Side-chain substitutions in a minibinder against a DUF4124 protein

The target was a DUF4124 domain-containing protein from Aliikangiella marina, with this sequence: MKPLRLISLTVILTSFAHPVLAGEVYKWVDENGKVHYSDRPKDDNAQVVEIKNKVTPEQQAEARQQARKLIQLQQRRVAIEMENAQDKKRQEQENALKAEELKKTCQEAEKAVRILEFQAPVFEQNGKGGKRFISDEERKQELQKLKQGISQHCATDE

The starting design was a 65-residue minibinder: QSGVPYDELSPEEKERVFFSLIRRIRRHPLYPLLYDEDGNEWEIGINEILKFDPDGNLLERWDLQ

The predicted pose of the binder on its target:
Amino acid sequence: MKPLRLISLTVILTSFAHPVLAGEVYKWVDENGKVHYSDRPKDDNAQVVEIKNKVTPEQQAEARQQARKLIQLQQRRVAIEMENAQDKKRQEQENALKAEELKKTCQEAEKAVRILEFQAPVFEQNGKGGKRFISDEERKQELQKLKQGISQHCATDE
Amino acid sequence: QSGVPYDELSPEEKERVFFSLIRRIRRHPLYPLLYDEDGNEWEIGINEILKFDPDGNLLERWDLQ
């Protein structure tokens, strides 16, 4: 008995190297009534679960449309979250720059106080060779304003 | 037109005065008038030290950090 159909089966087996094969799923109920699923039967009571793969071309098109909508929604959520994170980072960078500028302002204010406290005339230079001397009253008022501002805005002792 | 003494200014007004004063000092740096034994003038500023001869010519400049 030579079923020549075995040659055809050999060709079919070769073709099965790449196709997705529907594996069997087994179902059984244990002693406690709990349902189990596995790709291997655990005992003689395991039942084959039939998996339905019938999908119309119209159902495939609807599934692809739903997938595209979900992808777009997720991309929009990610874009919003990235924009919010970028705004927070920008605000933190702006705050850091303001803090550094305040530090420089405080250093300059403290140096100005030391200059105004010299037991010597103090002047500002306005153009080449031009000096405007700070009067005793102006010196007193500027010292008051500088010291008060340092106390209010220069929290660190440096 | 200043009719209000500094001490009577609001905290916000005092803040404006402080930062305005610093901006003015940046534009017009302050110097003590100091002379050495040779008559050279020394101008010790916030960010620099300048030395001038008695005729007003710049002799030396040091940048402070």

The site comprised two helical stretches of the target, around T105 and L146, and the strands and loops between them. The binder laid its first helix against the helices and paired its first strand with the backbone at P121 and F123. Below, residues numbered above 100 are the target's, and all others are the binder's. Every structure and outcome came from computation, with nothing measured experimentally.

Once Y6F+E60K was introduced, the starting design became a tighter binder in the prediction. In its loop, F6 lay against Q144, K145 and Q148 as tyrosine had, but without the hydrogen bond to Q148. Position 60 had no steady contact either way, and L30 newly reached E124. These contacts did not readily explain the gain. This candidate became the running best.

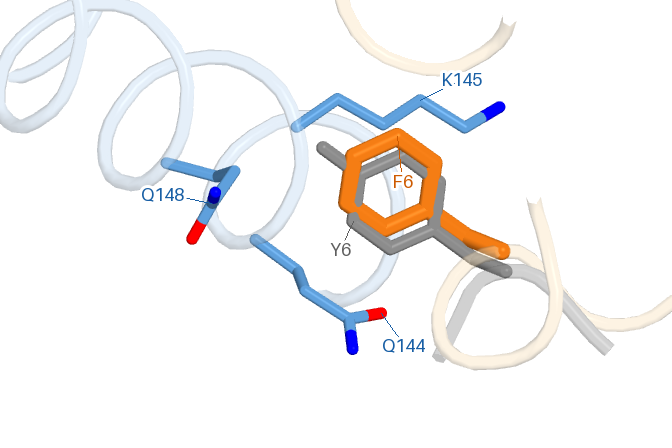
Y6F beside Q144, K145 and Q148, with the old side chain gray, the new one orange and target residues blue. In every panel, a dashed line is a polar contact in that particular model; the text counts only contacts that most of the models share.

Where R26V+I44A was made, predicted affinity fell sharply, and no reliable complex emerged. From the helix, R26 had formed salt bridges with E101 and E108 and a hydrogen bond to T105, whereas I44 had only grazed I115. Valine cannot pair with acids, so losing the arginine seemed the likelier cause.

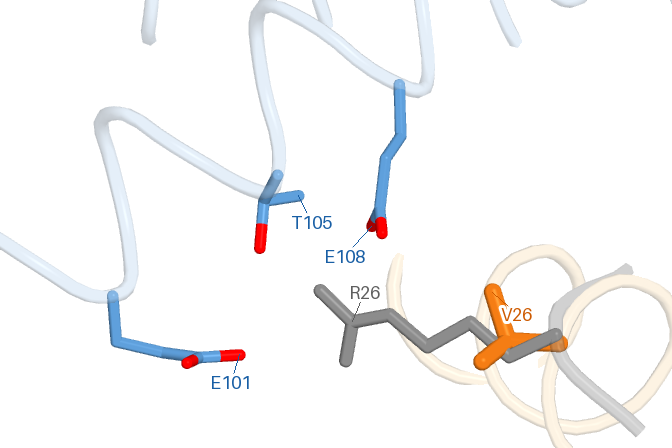
R26V, overlaid on the earlier pose, with E101, T105 and E108.

Introduced into the running best, P29H+E41A was a predicted setback for binding. H29 formed a backbone hydrogen bond with Q125, which the loop proline had only brushed, but A41 gave up the salt bridge to K131. L30 shifted from I134 toward A112 and I115, and E43 lost a hydrogen bond to Q125. Neither substitution could be blamed alone.

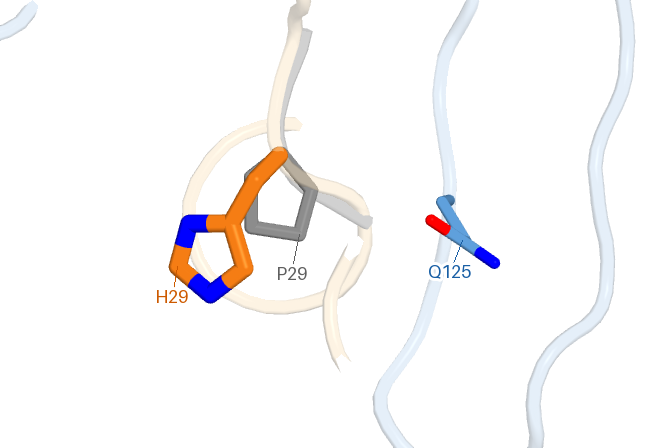
P29H beside Q125.

F18V+Q65E was likely a large setback, as the complex could no longer be modelled with confidence. F18 had reached from the binder's helix to T105, A109, L146, G149 and H153, while Q65 scarcely met K111. Small residues such as alanine and glycine leave room for a ring, and valine was probably too short to fill it.

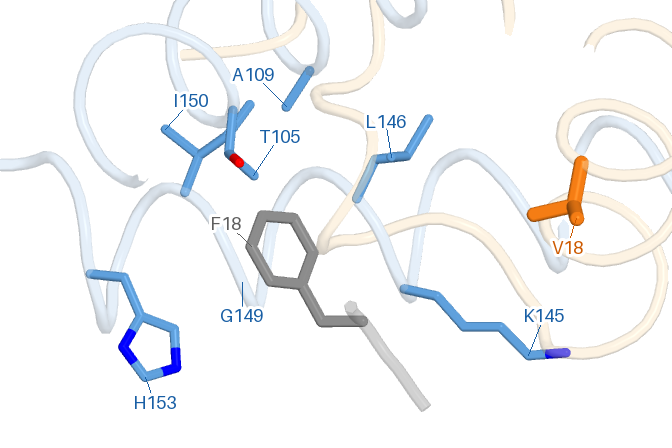
F18V, superimposed on the earlier pose, with T105, A109, L146, G149 and H153.

Against the running best, F6V+I22V was predicted to leave a far poorer binder, with no dependable pose. F6 had covered Q144, K145 and Q148, and I22 had rested on T105 and A109. Both substitutions removed nonpolar bulk from the interface, and either could have been responsible.

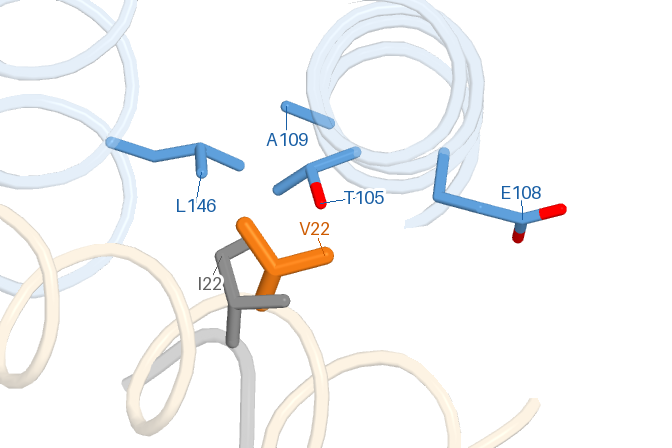
I22V among T105, E108, A109 and L146.

With P32V+W42Y in place, the binder became tighter in the model. In the first strand, V32 kept proline's contact with F118 and added I115, while position 42 remained off the interface. H28 and P29 gained hydrogen bonds to the Q125 backbone and K14 reached Q148, although the L33–P121 and L34–F118 packing and the E41–K131 salt bridge disappeared.

Valine suits strands and restores the backbone NH that proline lacks, which may have helped, but its effect was not separated from that of W42Y. This candidate became the running best, carrying Y6F+E60K with it.

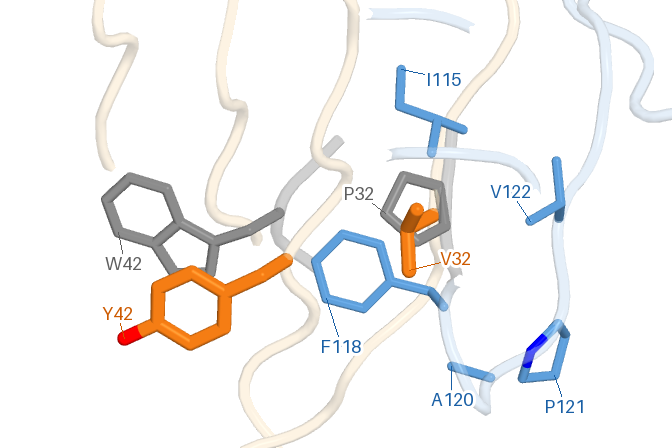
P32V+W42Y, with I115, F118, A120, P121 and V122.

When K14Q+Q65K was made, computed affinity was essentially preserved. Helix position 14 traded packing on Q148 for a hydrogen bond to Q152, and the terminal residue lost a backbone hydrogen bond to K111. Neither original contact appeared essential, and the running best stood.

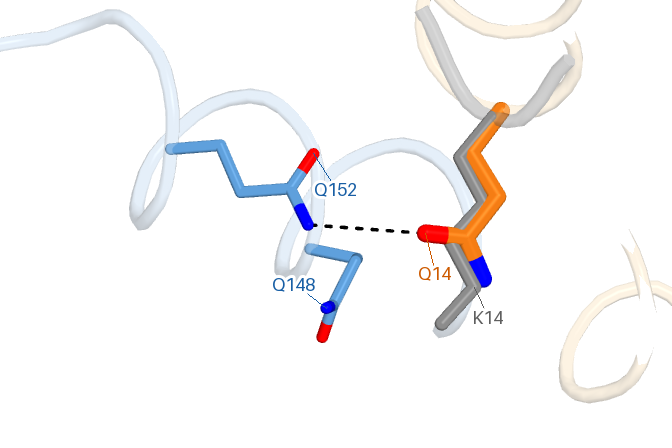
K14Q with Q148 and Q152.

F6Y+V32A was a neutral change for predicted binding. Tyrosine covered the same Q144, K145 and Q148 as phenylalanine. A32 kept F118 but lost I115, while L34 met A120 and I44 met F118, perhaps compensating for the smaller side chain. The pair was not kept.

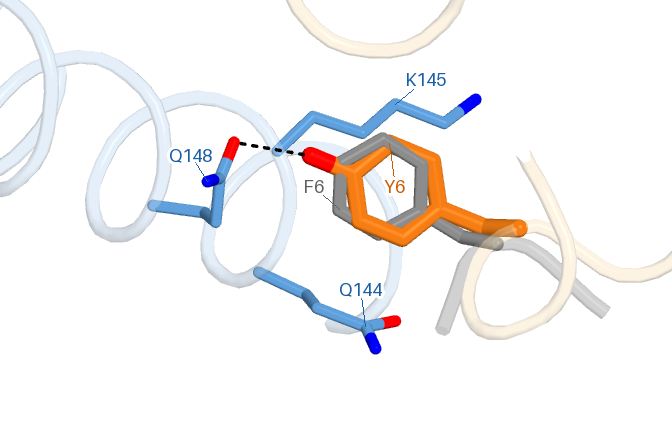
F6Y against Q144, K145 and Q148.

V17I+F18I was likely a major setback. I17 lost valine's contact with K145, and I18 retained only G149 from the broad surface the ring had covered. F6 also left Q144 and K145, and new salt bridges from R24 to E142 and E41 to K131 did not rescue the candidate. A branched aliphatic residue seemed a poor replacement for the ring, though V17I may have contributed.

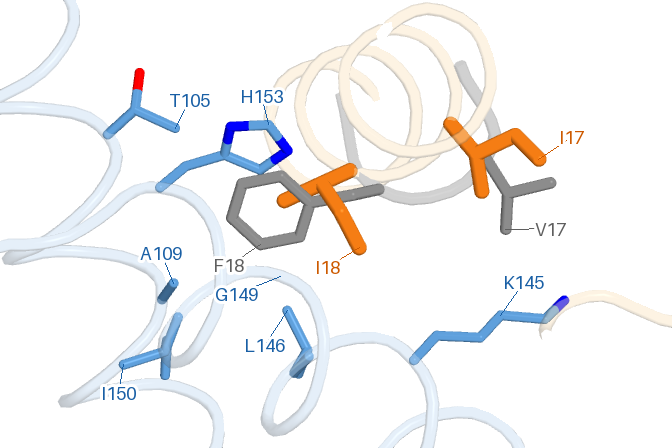
F18I+V17I, with T105, A109, K145, L146, G149 and H153.

Compared with the running best, R24Q+L34I was predicted to leave binding about unchanged. R24 had paired with E124 but also sat near the positive R132, so neutral glutamine may have removed an attraction and a repulsion together. I34 packed on F118, where leucine had only skimmed A120, and E41 regained K131. The running best stayed.

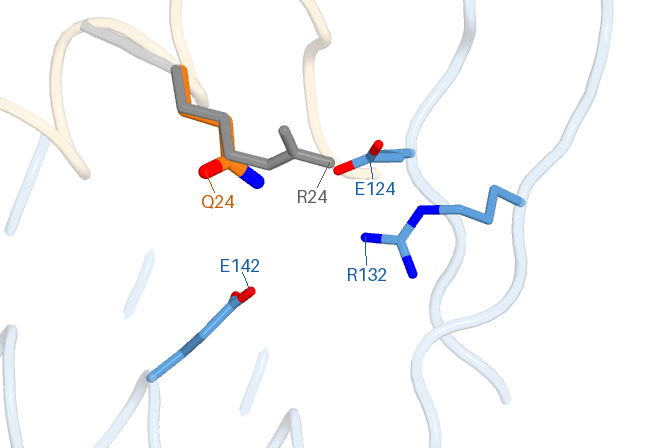
R24Q near E124, R132 and E142.

Once L21K+E43Y was introduced, the binder was predicted to be much weaker, and its placement became uncertain. L21 had nestled against L146, E142 and K145, and lysine probably brought an unwelcome charge into that snug spot. E43, in the second strand, had touched F123 and paired with K131, and tyrosine could not supply that salt bridge.

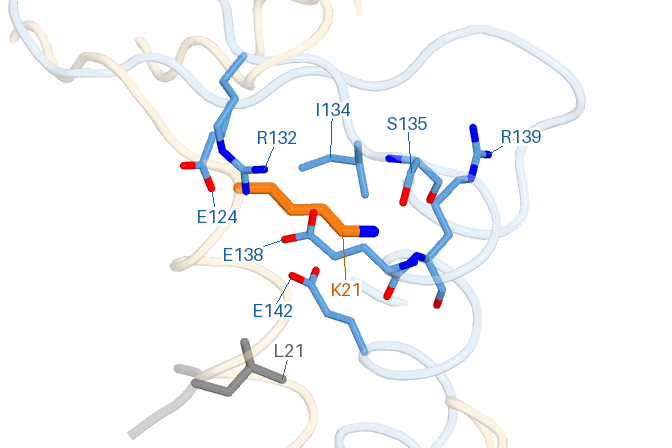
L21K, laid onto the earlier pose, with E124, R132, I134, E138 and E142.

Where F6Y+F18Y was made, modelled affinity held. Y6 kept its neighbors, and Y18 still reached A109, L146, G149 and H153, though no longer T105. The K14–Q148 and F19–L102 contacts also lapsed. Unlike valine and isoleucine, tyrosine preserved the ring at 18, which plausibly explained the tolerance. The candidate was not adopted.

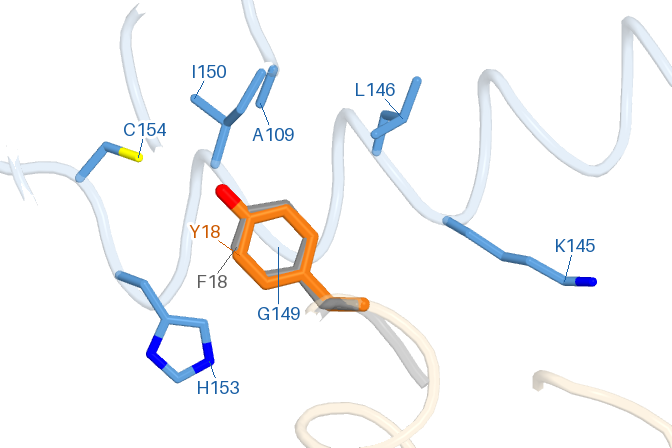
F18Y among A109, L146, G149 and H153.

In this binder, L21W+Q65D was a setback for computed binding. W21 kept E142 and L146 and added a hydrogen bond to E142, but lost K145, while D65 let go of K111. The F6–Q144, K14–Q148 and V17–K145 contacts vanished too, suggesting that the bulky indole nudged the binder away from that target helix.

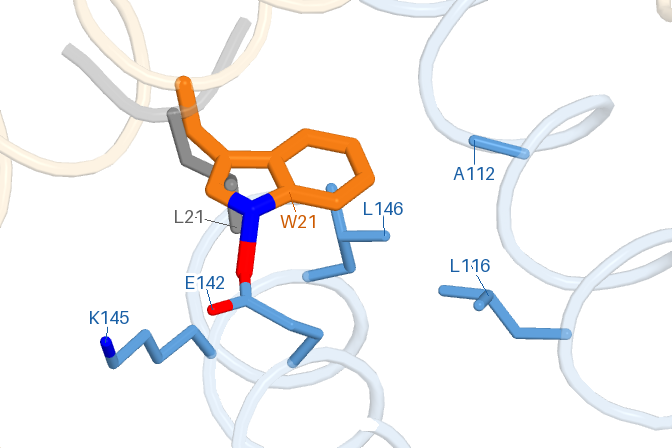
L21W with E142, K145 and L146.

F19Y+V32Y was likely a wash. On the helix, Y19 retained T105 but lost L102 and H153. On the strand, Y32 added A120 to I115 and F118, while L30 lost V122. Gains and losses may have cancelled, and position 32 seemed to have room for a ring. Neither substitution was carried forward.

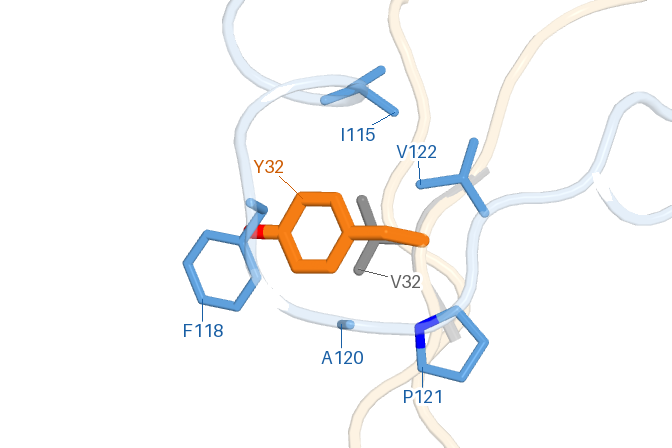
V32Y beside I115, F118 and A120.

Against the running best, F6Y+H28F was predicted to bind about equally well. Y6 packed as before, and F28 still lay on E124 and N126, but without histidine's hydrogen bond to the Q125 backbone. K14 also left Q148. That loop hydrogen bond appeared dispensable, and the running best remained.

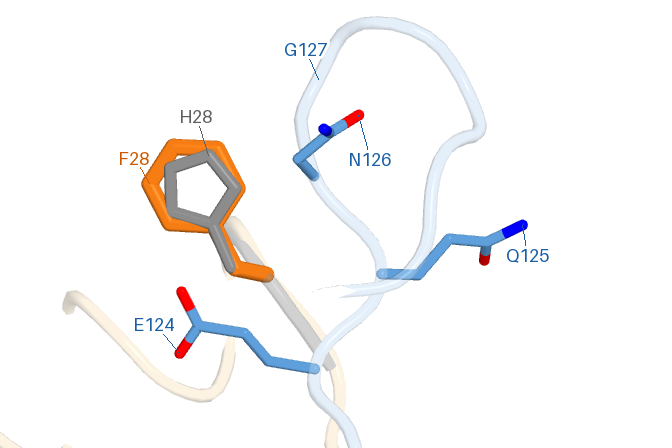
H28F with E124, Q125 and N126.

With F18M+I22L introduced, the binder became weaker in the prediction. M18 touched only G149, and L22 kept A109 while exchanging T105 for L146. R24 gained a salt bridge to E138, but the F19–H153, I25–L146 and R26–E101 contacts were lost. Flexible methionine apparently could not stand in for a flat ring, although I22L may have shared the cost.

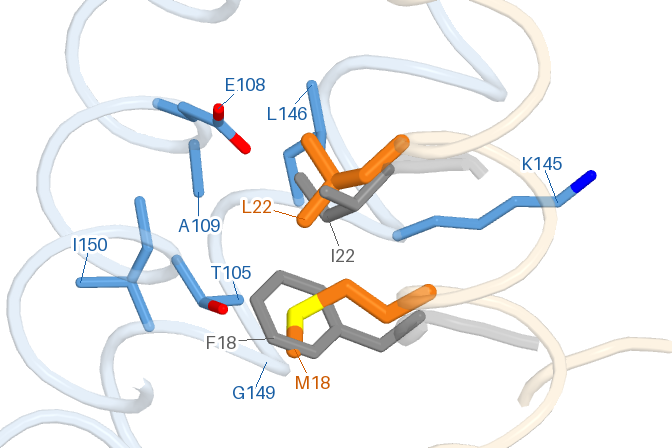
F18M+I22L among T105, A109, L146 and G149.

When L30V+I46Q was made, predicted affinity was maintained. In the strand, V30 touched I115 in place of leucine's L116, V122, E124 and I134. In a loop, Q46 kept K111 and A112, lost I115 and hydrogen-bonded to the E108 backbone, while N47 bonded to K111. The new polar contacts may have offset the lost packing, and the running best stood.

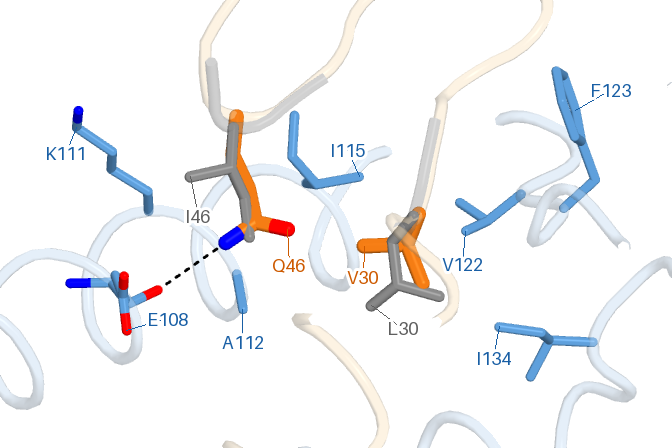
L30V+I46Q, with E108, K111, A112, I115, V122 and I134.

F6Y+I25R proved a neutral change for modelled binding. Y6 again kept its partners. On the helix, R25 exchanged packing on L146 for salt bridges with E124 and E142, at the price of lying near R132. E41 regained K131, but the K14–Q148, L21–K145 and I46–A112 contacts lapsed. The exchange seemed roughly even and was not retained.

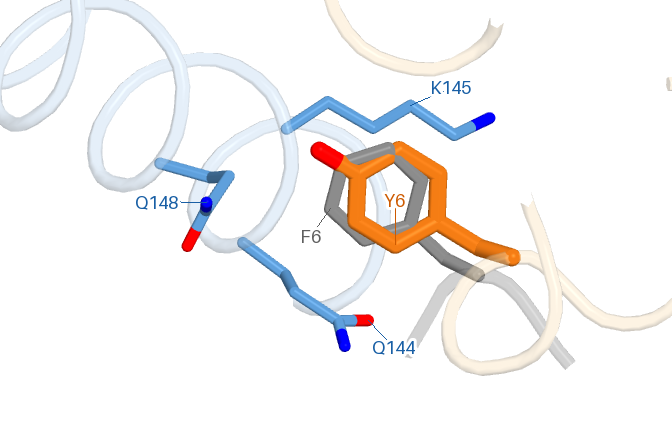
F6Y alongside Q144, K145 and Q148.

H28Q+V32A was likely no real change. Q28 kept E124 but lost N126 and the hydrogen bond to Q125, and L30 left I134. A32 again held only F118, with L34 reaching A120 and I44 reaching F118. Both positions appeared forgiving, and the running best was kept.

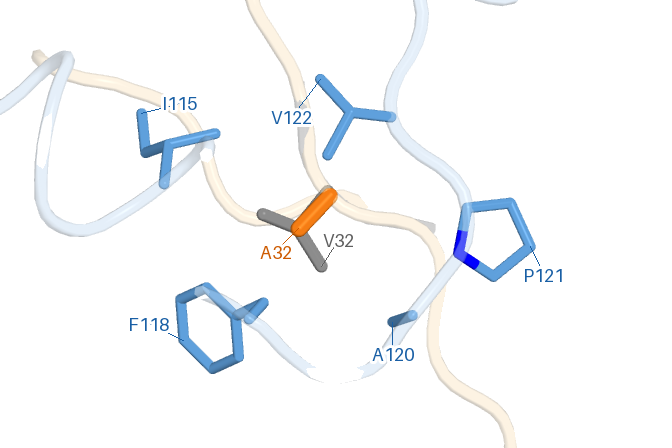
V32A with I115, F118 and A120.

The best design overall carried Y6F+E60K+P32V+W42Y. It had a confidently modelled interface and was predicted to bind far better than the start. Its sequence was: QSGVPFDELSPEEKERVFFSLIRRIRRHPLYVLLYDEDGNEYEIGINEILKFDPDGNLLKRWDLQ

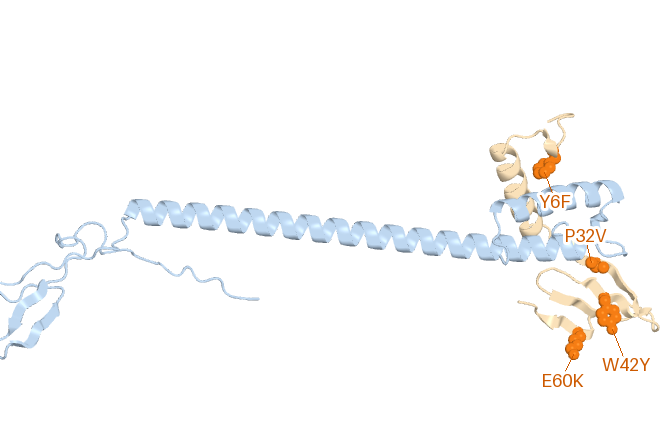
The whole final complex, with the target pale blue, the binder pale orange and side chains that differ from the start as orange spheres.

Because substitutions came in pairs, the preferences at single positions remained inferences. On the binder's helix, the predictions favored an aromatic ring at 18, phenylalanine or tyrosine, over A109, L146, G149 and H153. They favored leucine at 21 against L146, isoleucine at 22 against T105 and A109, and arginine at 26 facing E101 and E108. In the nearby loop, either phenylalanine or tyrosine at 6 suited Q144, K145 and Q148.

Along the strand, the favored design paired the backbones of Y31 and L33 with F123 and P121. Valine at 32 lay on I115 and F118, with alanine and tyrosine also tolerated. Positions 14, 19, 24, 25, 28, 30, 34 and 46 accepted the alternatives tried, without predicted gain.

The predictions argued against aliphatic replacements at 18, lysine or tryptophan at 21, smaller side chains at 6 and 22, and loss of the charge at 26. Above all, they favored keeping the helix closely packed against the target, since added salt bridges or hydrogen bonds did not make up for disturbing the fit around positions 18 and 21.